# Substitutions in an antibody Fv modelled against the PH domain of actin filament-associated protein 1-like 2

The target is the PH domain of actin filament-associated protein 1-like 2 from Xenopus laevis.

Target sequence: ALETSNYLNVLINSQWKSRYCCIKDGQLHFYQDRNKTKNAAQPVSLIGCDIIPQPTQDHLYSFRILQNGEELATLEAKSSEDMGHWLGLLLLESG

Starting Fv, with heavy (HC) and light (LC) chains each numbered sequentially: VH: QVQLQQSGPELVKPGASVKMSCKASGYRTVFVAMGWVKQRTGQGLEWIGEIEPYEGDVYYNEKFKDKATLTADKSSNTAYMQLSSLTSEDSAVYFCARLKNPTIPQYAYWGQGTTVTVSS VL: DIELTQSPASLSASVGETVTITCRASGNINGNLAWYQQKQGKSPQLLVYKASTLFDGVPSRFSGSGSGTQYSLKINSLQPEDFGSYYCQHRNPNPITTFGGGTKLEIK

This is the structural model for those sequences.
């Protein structure tokens, strides 16, 4: 079964920070850690978004969530396999 | 489009404190910070600091560490700056500014400025 | 901490001229430099980021260049709306931000 939550690196204010990310009801949720006791950002609606890989020399597994051409988030998976897993889940929720 | 609305001008006495606000509206990029910039009449721009409005992480220019306090209210999309122990050197226009997005971390959106006048 | 030194502090030019403003960093900033324009009484506006990338909607007569510690903003064929103050700025290490002292561009 595919996992709908796990840690991703999230680009926050041009710094990469680890957040526990969960897909729920067409939204990507961000928590401080896996205990989900504290939200770390407003959820990002995935409906109608584009999910675009953006590998760079220092961040091979990074990708962006775009809404109407505007960047909502930039994320980084831990491996090629992890990235494929996340892209698949996110694209399914984007409709 | 993103718009930043700052609170109105403040006339205050030396030694007092003042708290100003900056409310964001329009598109909301959840992973970018709000910065604060000082400009005295006829002078250049000075960076005061930055706050990430959701979790409240704050970074200060060392020059302003004991002068300015940055806070935010995520429920109202409003950032605040309090200036303490005011002197005539604090008389200035104070701008808030927001980064474009996580990939372009530059101040693309600016408020209209809040004028603070410190007089006896 | 990185300091930014702009030159000249002011300059006068006529419409149609080409001007160049420089910004020197006290250490290598690896192209992490932006340029802002501020007209009198108005908020600053972003012109250039990453040394040479024009921000959306900025006229092509503006161009940025440079690397290492030396950076320039060039304005070709100066227009009446280009008069005002110009500031260089860098963010490194993030989020620490520094502005240059500014360059005032006046009509001759």
């Amino acid at each position: 079964a595919l996992e709908t939550s796990n840690y991703l690196n999230v680009l926050i204010n041009s710094q990469w920070k680890s957040r526990y990310c969960c897909i729920k009801d067409g939204q990507l949720h961000f928590y401080q850690d896996r205990n989900k006791t504290k939200n770390a950002a407003q959820p990002v609606s995935l409906i109608g978004c584009d999910i675009i890989p953006q590998p760079t020399q220092d961040h091979l597994y990074s990708f962006r969530i775009l809404q109407n051409g505007e960047e909502l988030a930039t994320l980084e998976a831990k491996s090629s396999e992890d990235m494929g897993h996340w892209l698949g889940l996110l694209l399914l929720e984007s409709g | 489009q993103v718009q930043l609305q700052q609170s109105g001008p403040e006339l205050v006495k030396p030694g007092a404190s003042v708290k100003m606000s900056c409310k964001a509206s329009g598109y909301r990029t959840v992973f970018v910070a709000m910065g604060w910039v000082k400009q005295r009449t006829g002078q250049g721009l000075e960076w005061i600091g930055e706050i990430e409005p959701y979790e409240g992480d704050v970074y200060y220019n060392e020059k302003f560490k004991d002068k300015a306090t940055l806070t935010a209210d995520k429920s109202s999309n409003t950032a605040y700056m309090q200036l303490s122990s005011l002197t005539s050197e604090d008389s200035a226009v104070y701008f808030c500014a927001r980064l474009k997005n996580p990939t372009i971390p530059q101040y693309a959106y600016w408020g209209q400025g809040t004028t603070v006048t410190v007089s006896s | 901490d990185i300091e930014l030194t702009q030159s000249p502090a002011s300059l006068s030019a006529s419409v149609g001229e080409t001007v160049t403003i420089t910004c020197r960093a006290s250490g290598n900033i690896n192209g992490n430099l932006a340029w802002y324009q501020q007209k009198q009484g108005k908020s600053p506006q972003l012109l250039v980021y990453k040394a040479s990338t024009l921000f959306d909607g900025v006229p092509s007569r503006f161009s940025g260049s440079g690397s290492g510690t030396q950076y320039s903003l060039k304005i070709n064929s100066l227009q009446p709306e280009d008069f005002g103050s110009y500031y260089c700025q860098h963010r490194n290490p993030n989020p620490i931000t520094t502005f240059g002292g500014g360059t005032k561009l006046e009509i001759k």

All structures and effects described here come from a structural model and, though plausible, are predictions that no measurement has verified.

Design 1. The starting Fv is the first reference, and it receives HC K100N in CDR-H3, where Lys100 forms a salt bridge with target Glu70. The substitution is predicted to weaken binding and is not kept. HC Asn100 makes no lasting contact with the target, although HC Glu52 now meets target Ile12 and LC Arg91 hydrogen-bonds to target Ser14. These gains apparently do not repay the loss of the charge pair.

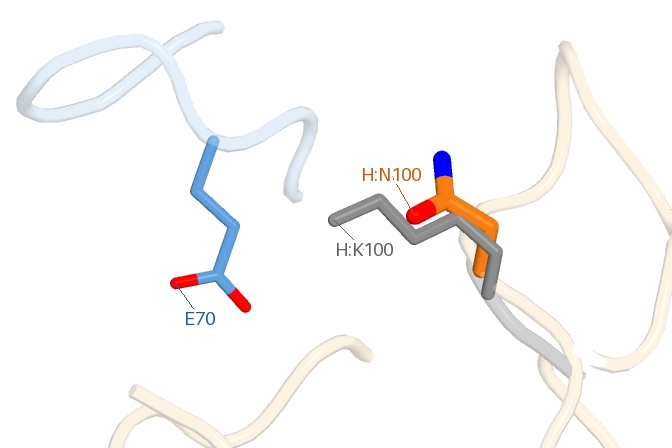
HC K100N beside target Glu70, with the old side chain in gray, the new one in orange and the target in blue. Only one of the repeated predictions is pictured each time, with dashes for its possible hydrogen bonds; the discussion ignores those that don't recur across predictions.

Design 2. HC D57E in CDR-H2 is combined with HC N101D in CDR-H3. In the reference, HC Asp57 only grazes target Lys17, and HC Asn101 rests against target Glu71. The pair ranks worse and is dropped. The longer HC Glu57 forms a salt bridge with Lys17, but HC Asp101 places a negative charge next to Glu71, and HC Thr103 loses a hydrogen bond to that same glutamate. Repulsion between the carboxylates may outweigh the new bridge, though neither substitution is tested alone.

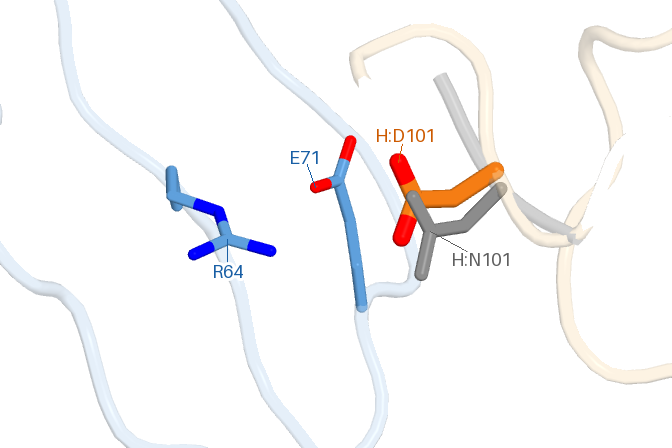
HC N101D with target Arg64 and Glu71.

Design 3. HC E50Q turns the carboxylate of CDR-H2 Glu50, which hydrogen-bonds to target Asn13, into an amide. The calculation disfavors the change, and the glutamate stays. No reliable arrangement of the complex emerges, so new contacts cannot be assigned. Because the two side chains are nearly equal in size, the charge or the second hydrogen-bond acceptor of glutamate may be what matters.

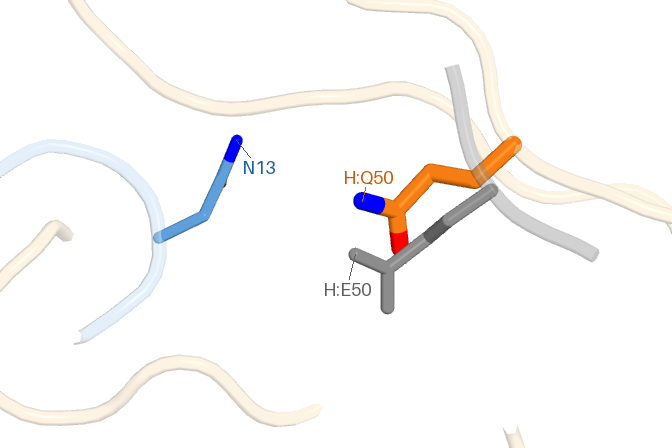
HC E50Q with target Asn13.

Design 4. HC L99Q in CDR-H3 is made together with LC P93D in CDR-L3. HC Leu99 lies against target Asn13, while LC Pro93 has no consistent partner on the target. The combination is predicted to improve binding greatly and becomes the reference. HC Gln99 hydrogen-bonds to Asn13, and LC Asp93 brushes target Ser14. HC Thr103 gains packing against target Glu71 and Thr74, as does LC Pro95 against target Gln15, while HC Pro105 eases away from Ser14. An amide plausibly suits the polar Asn13 better than a hydrocarbon does, but the gain cannot be assigned to either substitution alone.

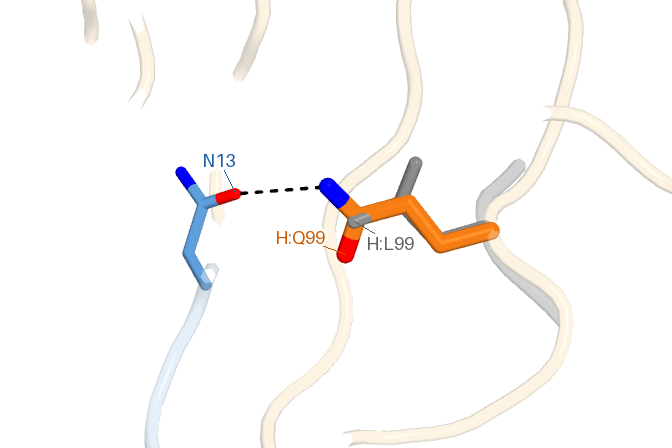
HC L99Q with target Asn13.

Design 5. HC E55D shortens an acidic side chain in CDR-H2. Glu55 forms a salt bridge with target Arg19, hydrogen-bonds to target Gln32 and touches target Ala40. Predicted binding is essentially unchanged, and the reference keeps glutamate. HC Asp55 pairs with both Lys17 and Arg19 of the target but gives up Gln32 and Ala40, and the backbone hydrogen bond between HC Phe31 and target Asn13 is also lost. The extra charge pair seems roughly to balance the losses.

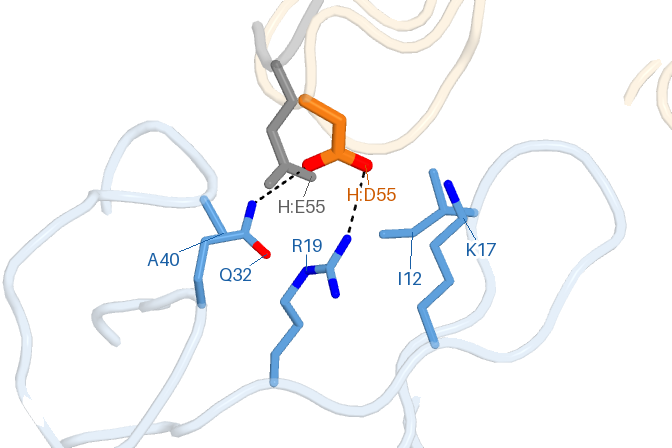
HC E55D among target Ile12, Lys17, Arg19, Gln32 and Ala40.

Design 6. LC D93N neutralizes the recently introduced Asp93, which has only a glancing contact with target Ser14. This is predicted to impair binding, so aspartate is retained. LC Asn93 skims target Ser14 and Gln15, HC Arg28 comes against target Glu70, and HC Thr103 loses its packing with target Glu71. The comparison suggests that negative charge is useful at LC position 93, although its faint direct contacts do not explain why.

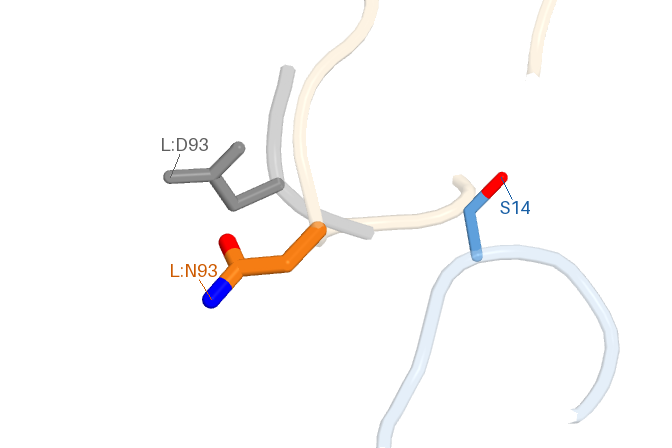
LC D93N with target Ser14.

Design 7. HC T103Y puts a large aromatic ring in CDR-H3. Thr103 hydrogen-bonds to target Glu71 through both its backbone and its side chain, and it sits against that residue and target Thr74. The design ranks worse than the reference and is set aside. HC Tyr103 leans on target Arg64 and keeps none of the threonine's contacts. Tyrosine also carries a hydroxyl, but probably holds it too far from the backbone to serve the same partner.

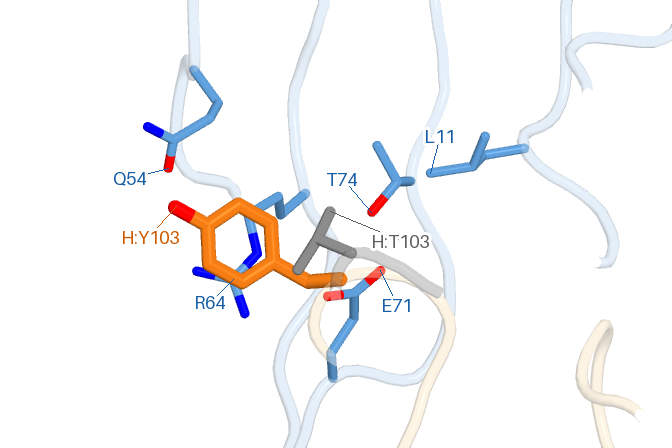
HC T103Y among target Leu11, Gln54, Arg64, Glu71 and Thr74.

Design 8. HC A33P replaces a CDR-H1 alanine that is in contact with target Asn13. Binding is predicted to diminish sharply, and alanine is kept. The model cannot place this Fv on the target with confidence, so any explanation is tentative. Proline restricts the backbone and removes its amide hydrogen, either of which could disturb the fit around Asn13. In the starting Fv, the backbone of HC Ala33 hydrogen-bonds to that residue.

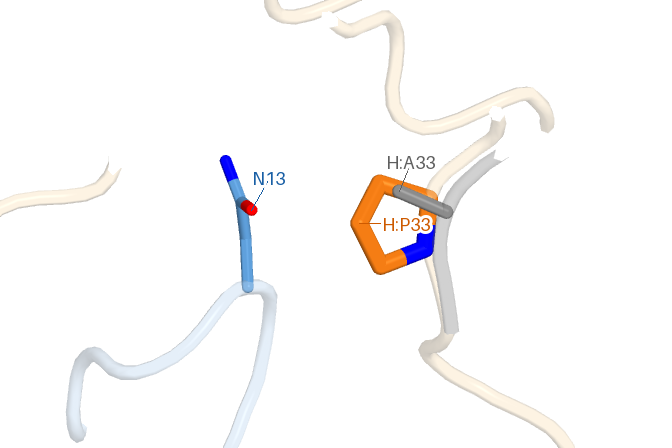
HC A33P with target Asn13.

Design 9. HC F31M exchanges a CDR-H1 ring for a flexible thioether. Phe31 covers a hydrophobic patch formed by target Val10, Ile12, Phe30, Ala41 and Ala73, and shares a backbone hydrogen bond with target Asn13. The substitution is strongly disfavored by the calculation and is not adopted. HC Met31 preserves the hydrogen bond and most of the partners but no longer reaches Ala41, and HC Thr103 loses packing with target Glu71. So large a penalty suggests that hydrophobicity is not enough, and that a broad, rigid ring fills the patch more completely.

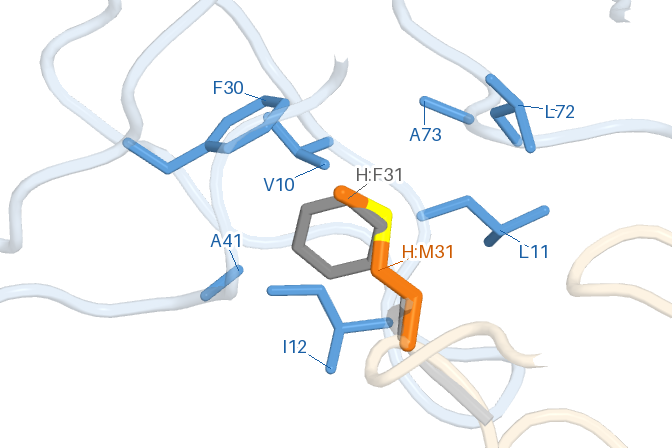
HC F31M among target Val10, Leu11, Ile12, Phe30, Ala41, Leu72 and Ala73.

Design 10. HC Y54M alters CDR-H2, where Tyr54 lies along the target loop of Asn39, Ala40, Ala41 and Gln42. The change is predicted to weaken binding markedly, and tyrosine remains. HC Met54 touches only Ala41 and Gln42. Its neighbor HC Glu55 also leaves Ala40, while gaining a salt bridge with target Lys17. The flat face of tyrosine likely spans this loop in a way that a narrow chain cannot.

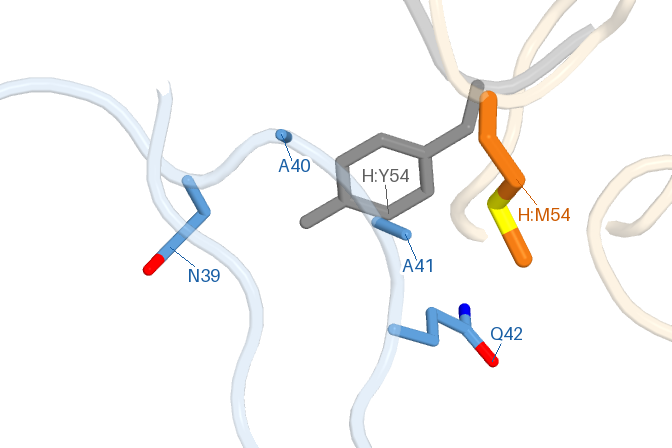
HC Y54M with target Asn39, Ala40, Ala41 and Gln42.

Design 11. LC P95F enlarges a CDR-L3 proline that nestles against target Asn13 and Gln15. This design ranks far worse and is discarded. LC Phe95 keeps only the Gln15 contact. HC Ala33 also parts from Asn13, and HC Tyr59 loses a hydrogen bond to Gln15, although new hydrogen bonds form elsewhere with target Ser14 and Thr74. The bulkier ring, or the loss of proline's stiffness, probably disturbs the way both chains close around Asn13.

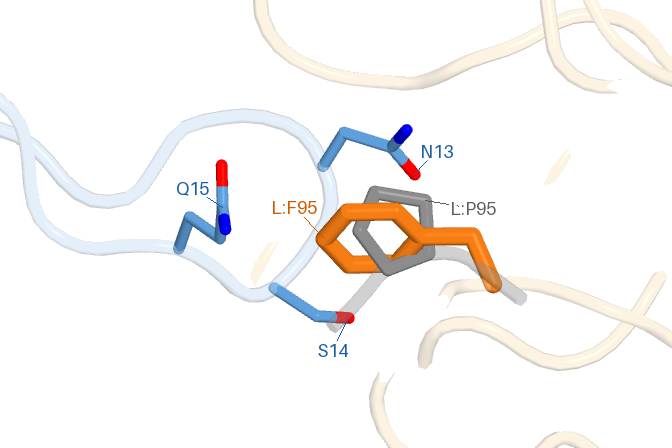
LC P95F with target Asn13, Ser14 and Gln15.

Design 12. HC V58T swaps a methyl group for a hydroxyl in CDR-H2, at a valine that has no persistent contact with the target. The substitution is predicted to strengthen binding and is carried forward in the new reference. HC Thr58 does not engage the target either, so the contacts leave the gain unexplained. An indirect effect on the loop's shape or solvation is possible.

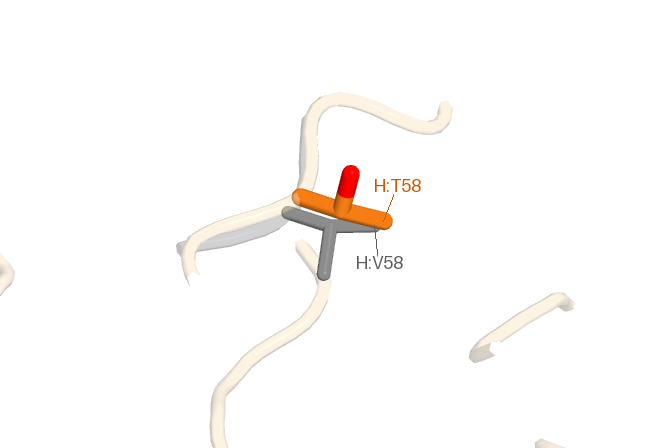
HC V58T, with no target residue near enough to be drawn.

Design 13. HC P105H replaces a CDR-H3 proline that lightly touches target Ser14. It is predicted to impair binding severely, and the reference stands. HC His105 makes fuller contact with Ser14, but HC Gln99 switches its hydrogen bond from target Asn13 to Ser14. HC Glu52 also loses its hydrogen bond to Asn13, and the salt bridge between HC Lys100 and target Glu70 breaks. Proline may therefore serve mainly to shape the loop so that other residues meet their partners.

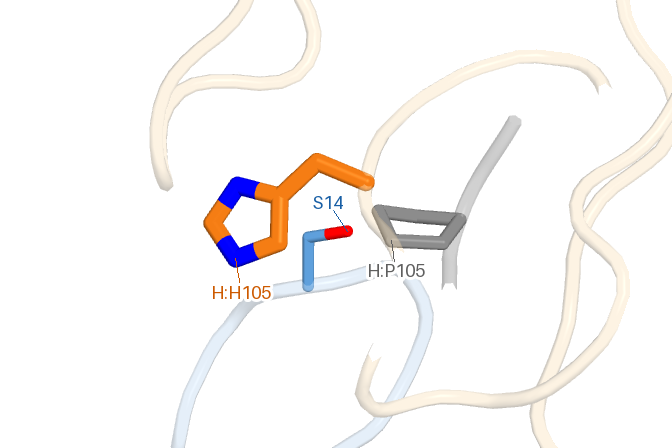
HC P105H with target Ser14.

Design 14. HC P102R introduces a long, positive side chain where CDR-H3 Pro102 fits against target Leu11 and Glu71. The calculation disfavors it heavily, and proline is retained. The modelled complex is too uncertain for new contacts to be read from it. Although arginine could in principle pair with Glu71, this site probably depends on the compact shape and constrained backbone of proline.

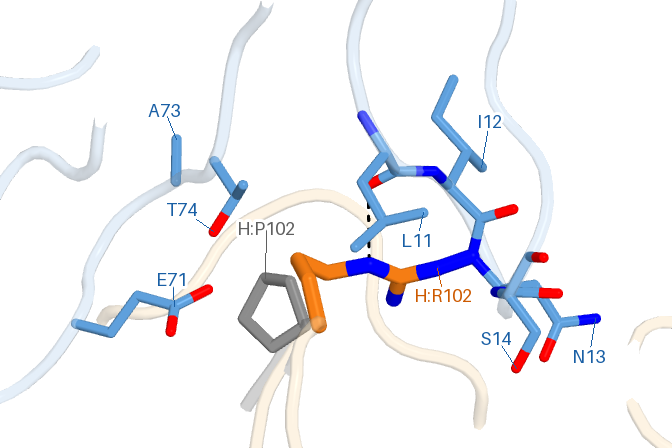
HC P102R among target Leu11, Ile12, Asn13, Ser14, Glu71, Ala73 and Thr74.

Design 15. HC V30D places a carboxylate in CDR-H1, where Val30 rests against target Gln42. The substitution is predicted to boost binding and is kept. HC Asp30 touches target Ala41 and hydrogen-bonds to the backbone of Gln42. Nearby, HC Tyr27 now lies against target Glu70 and Glu71 and hydrogen-bonds to the backbone of the latter. Aspartate offers an acceptor that valine's side chain lacks, and this added anchor may help seat the rest of the loop.

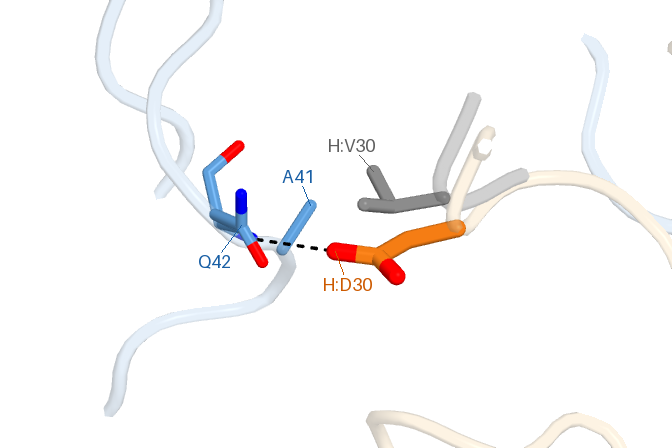
HC V30D with target Ala41 and Gln42.

Design 15 is the best overall. It carries HC V30D, V58T and L99Q together with LC P93D, ranks far better than the starting Fv, and has a confidently predicted interface.

Final sequence: VH: QVQLQQSGPELVKPGASVKMSCKASGYRTDFVAMGWVKQRTGQGLEWIGEIEPYEGDTYYNEKFKDKATLTADKSSNTAYMQLSSLTSEDSAVYFCARQKNPTIPQYAYWGQGTTVTVSS VL: DIELTQSPASLSASVGETVTITCRASGNINGNLAWYQQKQGKSPQLLVYKASTLFDGVPSRFSGSGSGTQYSLKINSLQPEDFGSYYCQHRNDNPITTFGGGTKLEIK

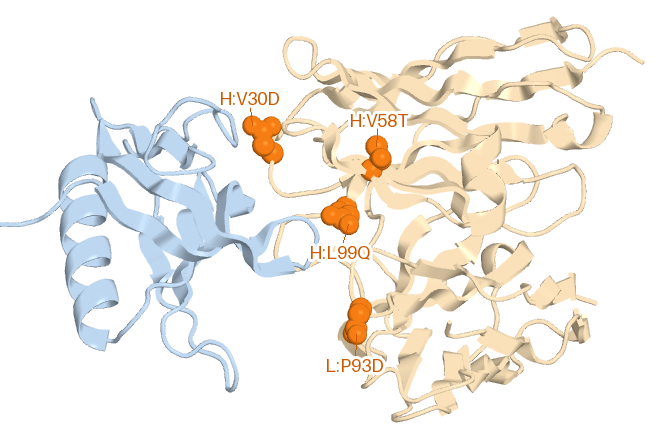
The whole final complex, with the target in pale blue, the Fv in pale orange and the side chains that differ from the start as orange spheres.

The predictions favor a binder that surrounds target Asn13 with hydrogen-bonding side chains (HC Glu50, Glu52 and Gln99) and compact packing residues (HC Ala33 and LC Pro95). They also favor aromatic rings at HC 31, over the hydrophobic patch around target Val10, Ile12 and Phe30, and at HC 54, along the target loop from Asn39 to Gln42. An acceptor at HC 30 secures the backbone of that loop.

Acidic CDR-H2 residues suit target Lys17 and Arg19, with glutamate and aspartate ranking alike at HC 55. Near target Glu70 and Glu71, the calculation prefers HC Lys100, a neutral HC Asn101 and the small hydroxyl side chain of HC Thr103, although the Lys100 salt bridge is not among the final model's contacts and position 101 is changed only in a pair. HC Thr58 and LC Asp93 are favored for reasons that their contacts do not reveal. The changes to avoid, on these predictions, are methionine in place of either aromatic ring, bulky residues at HC 102, 103 or 105 or at LC 95, proline at HC 33, loss of charge at HC 50, HC 100 or LC 93, and probably an acid beside target Glu71.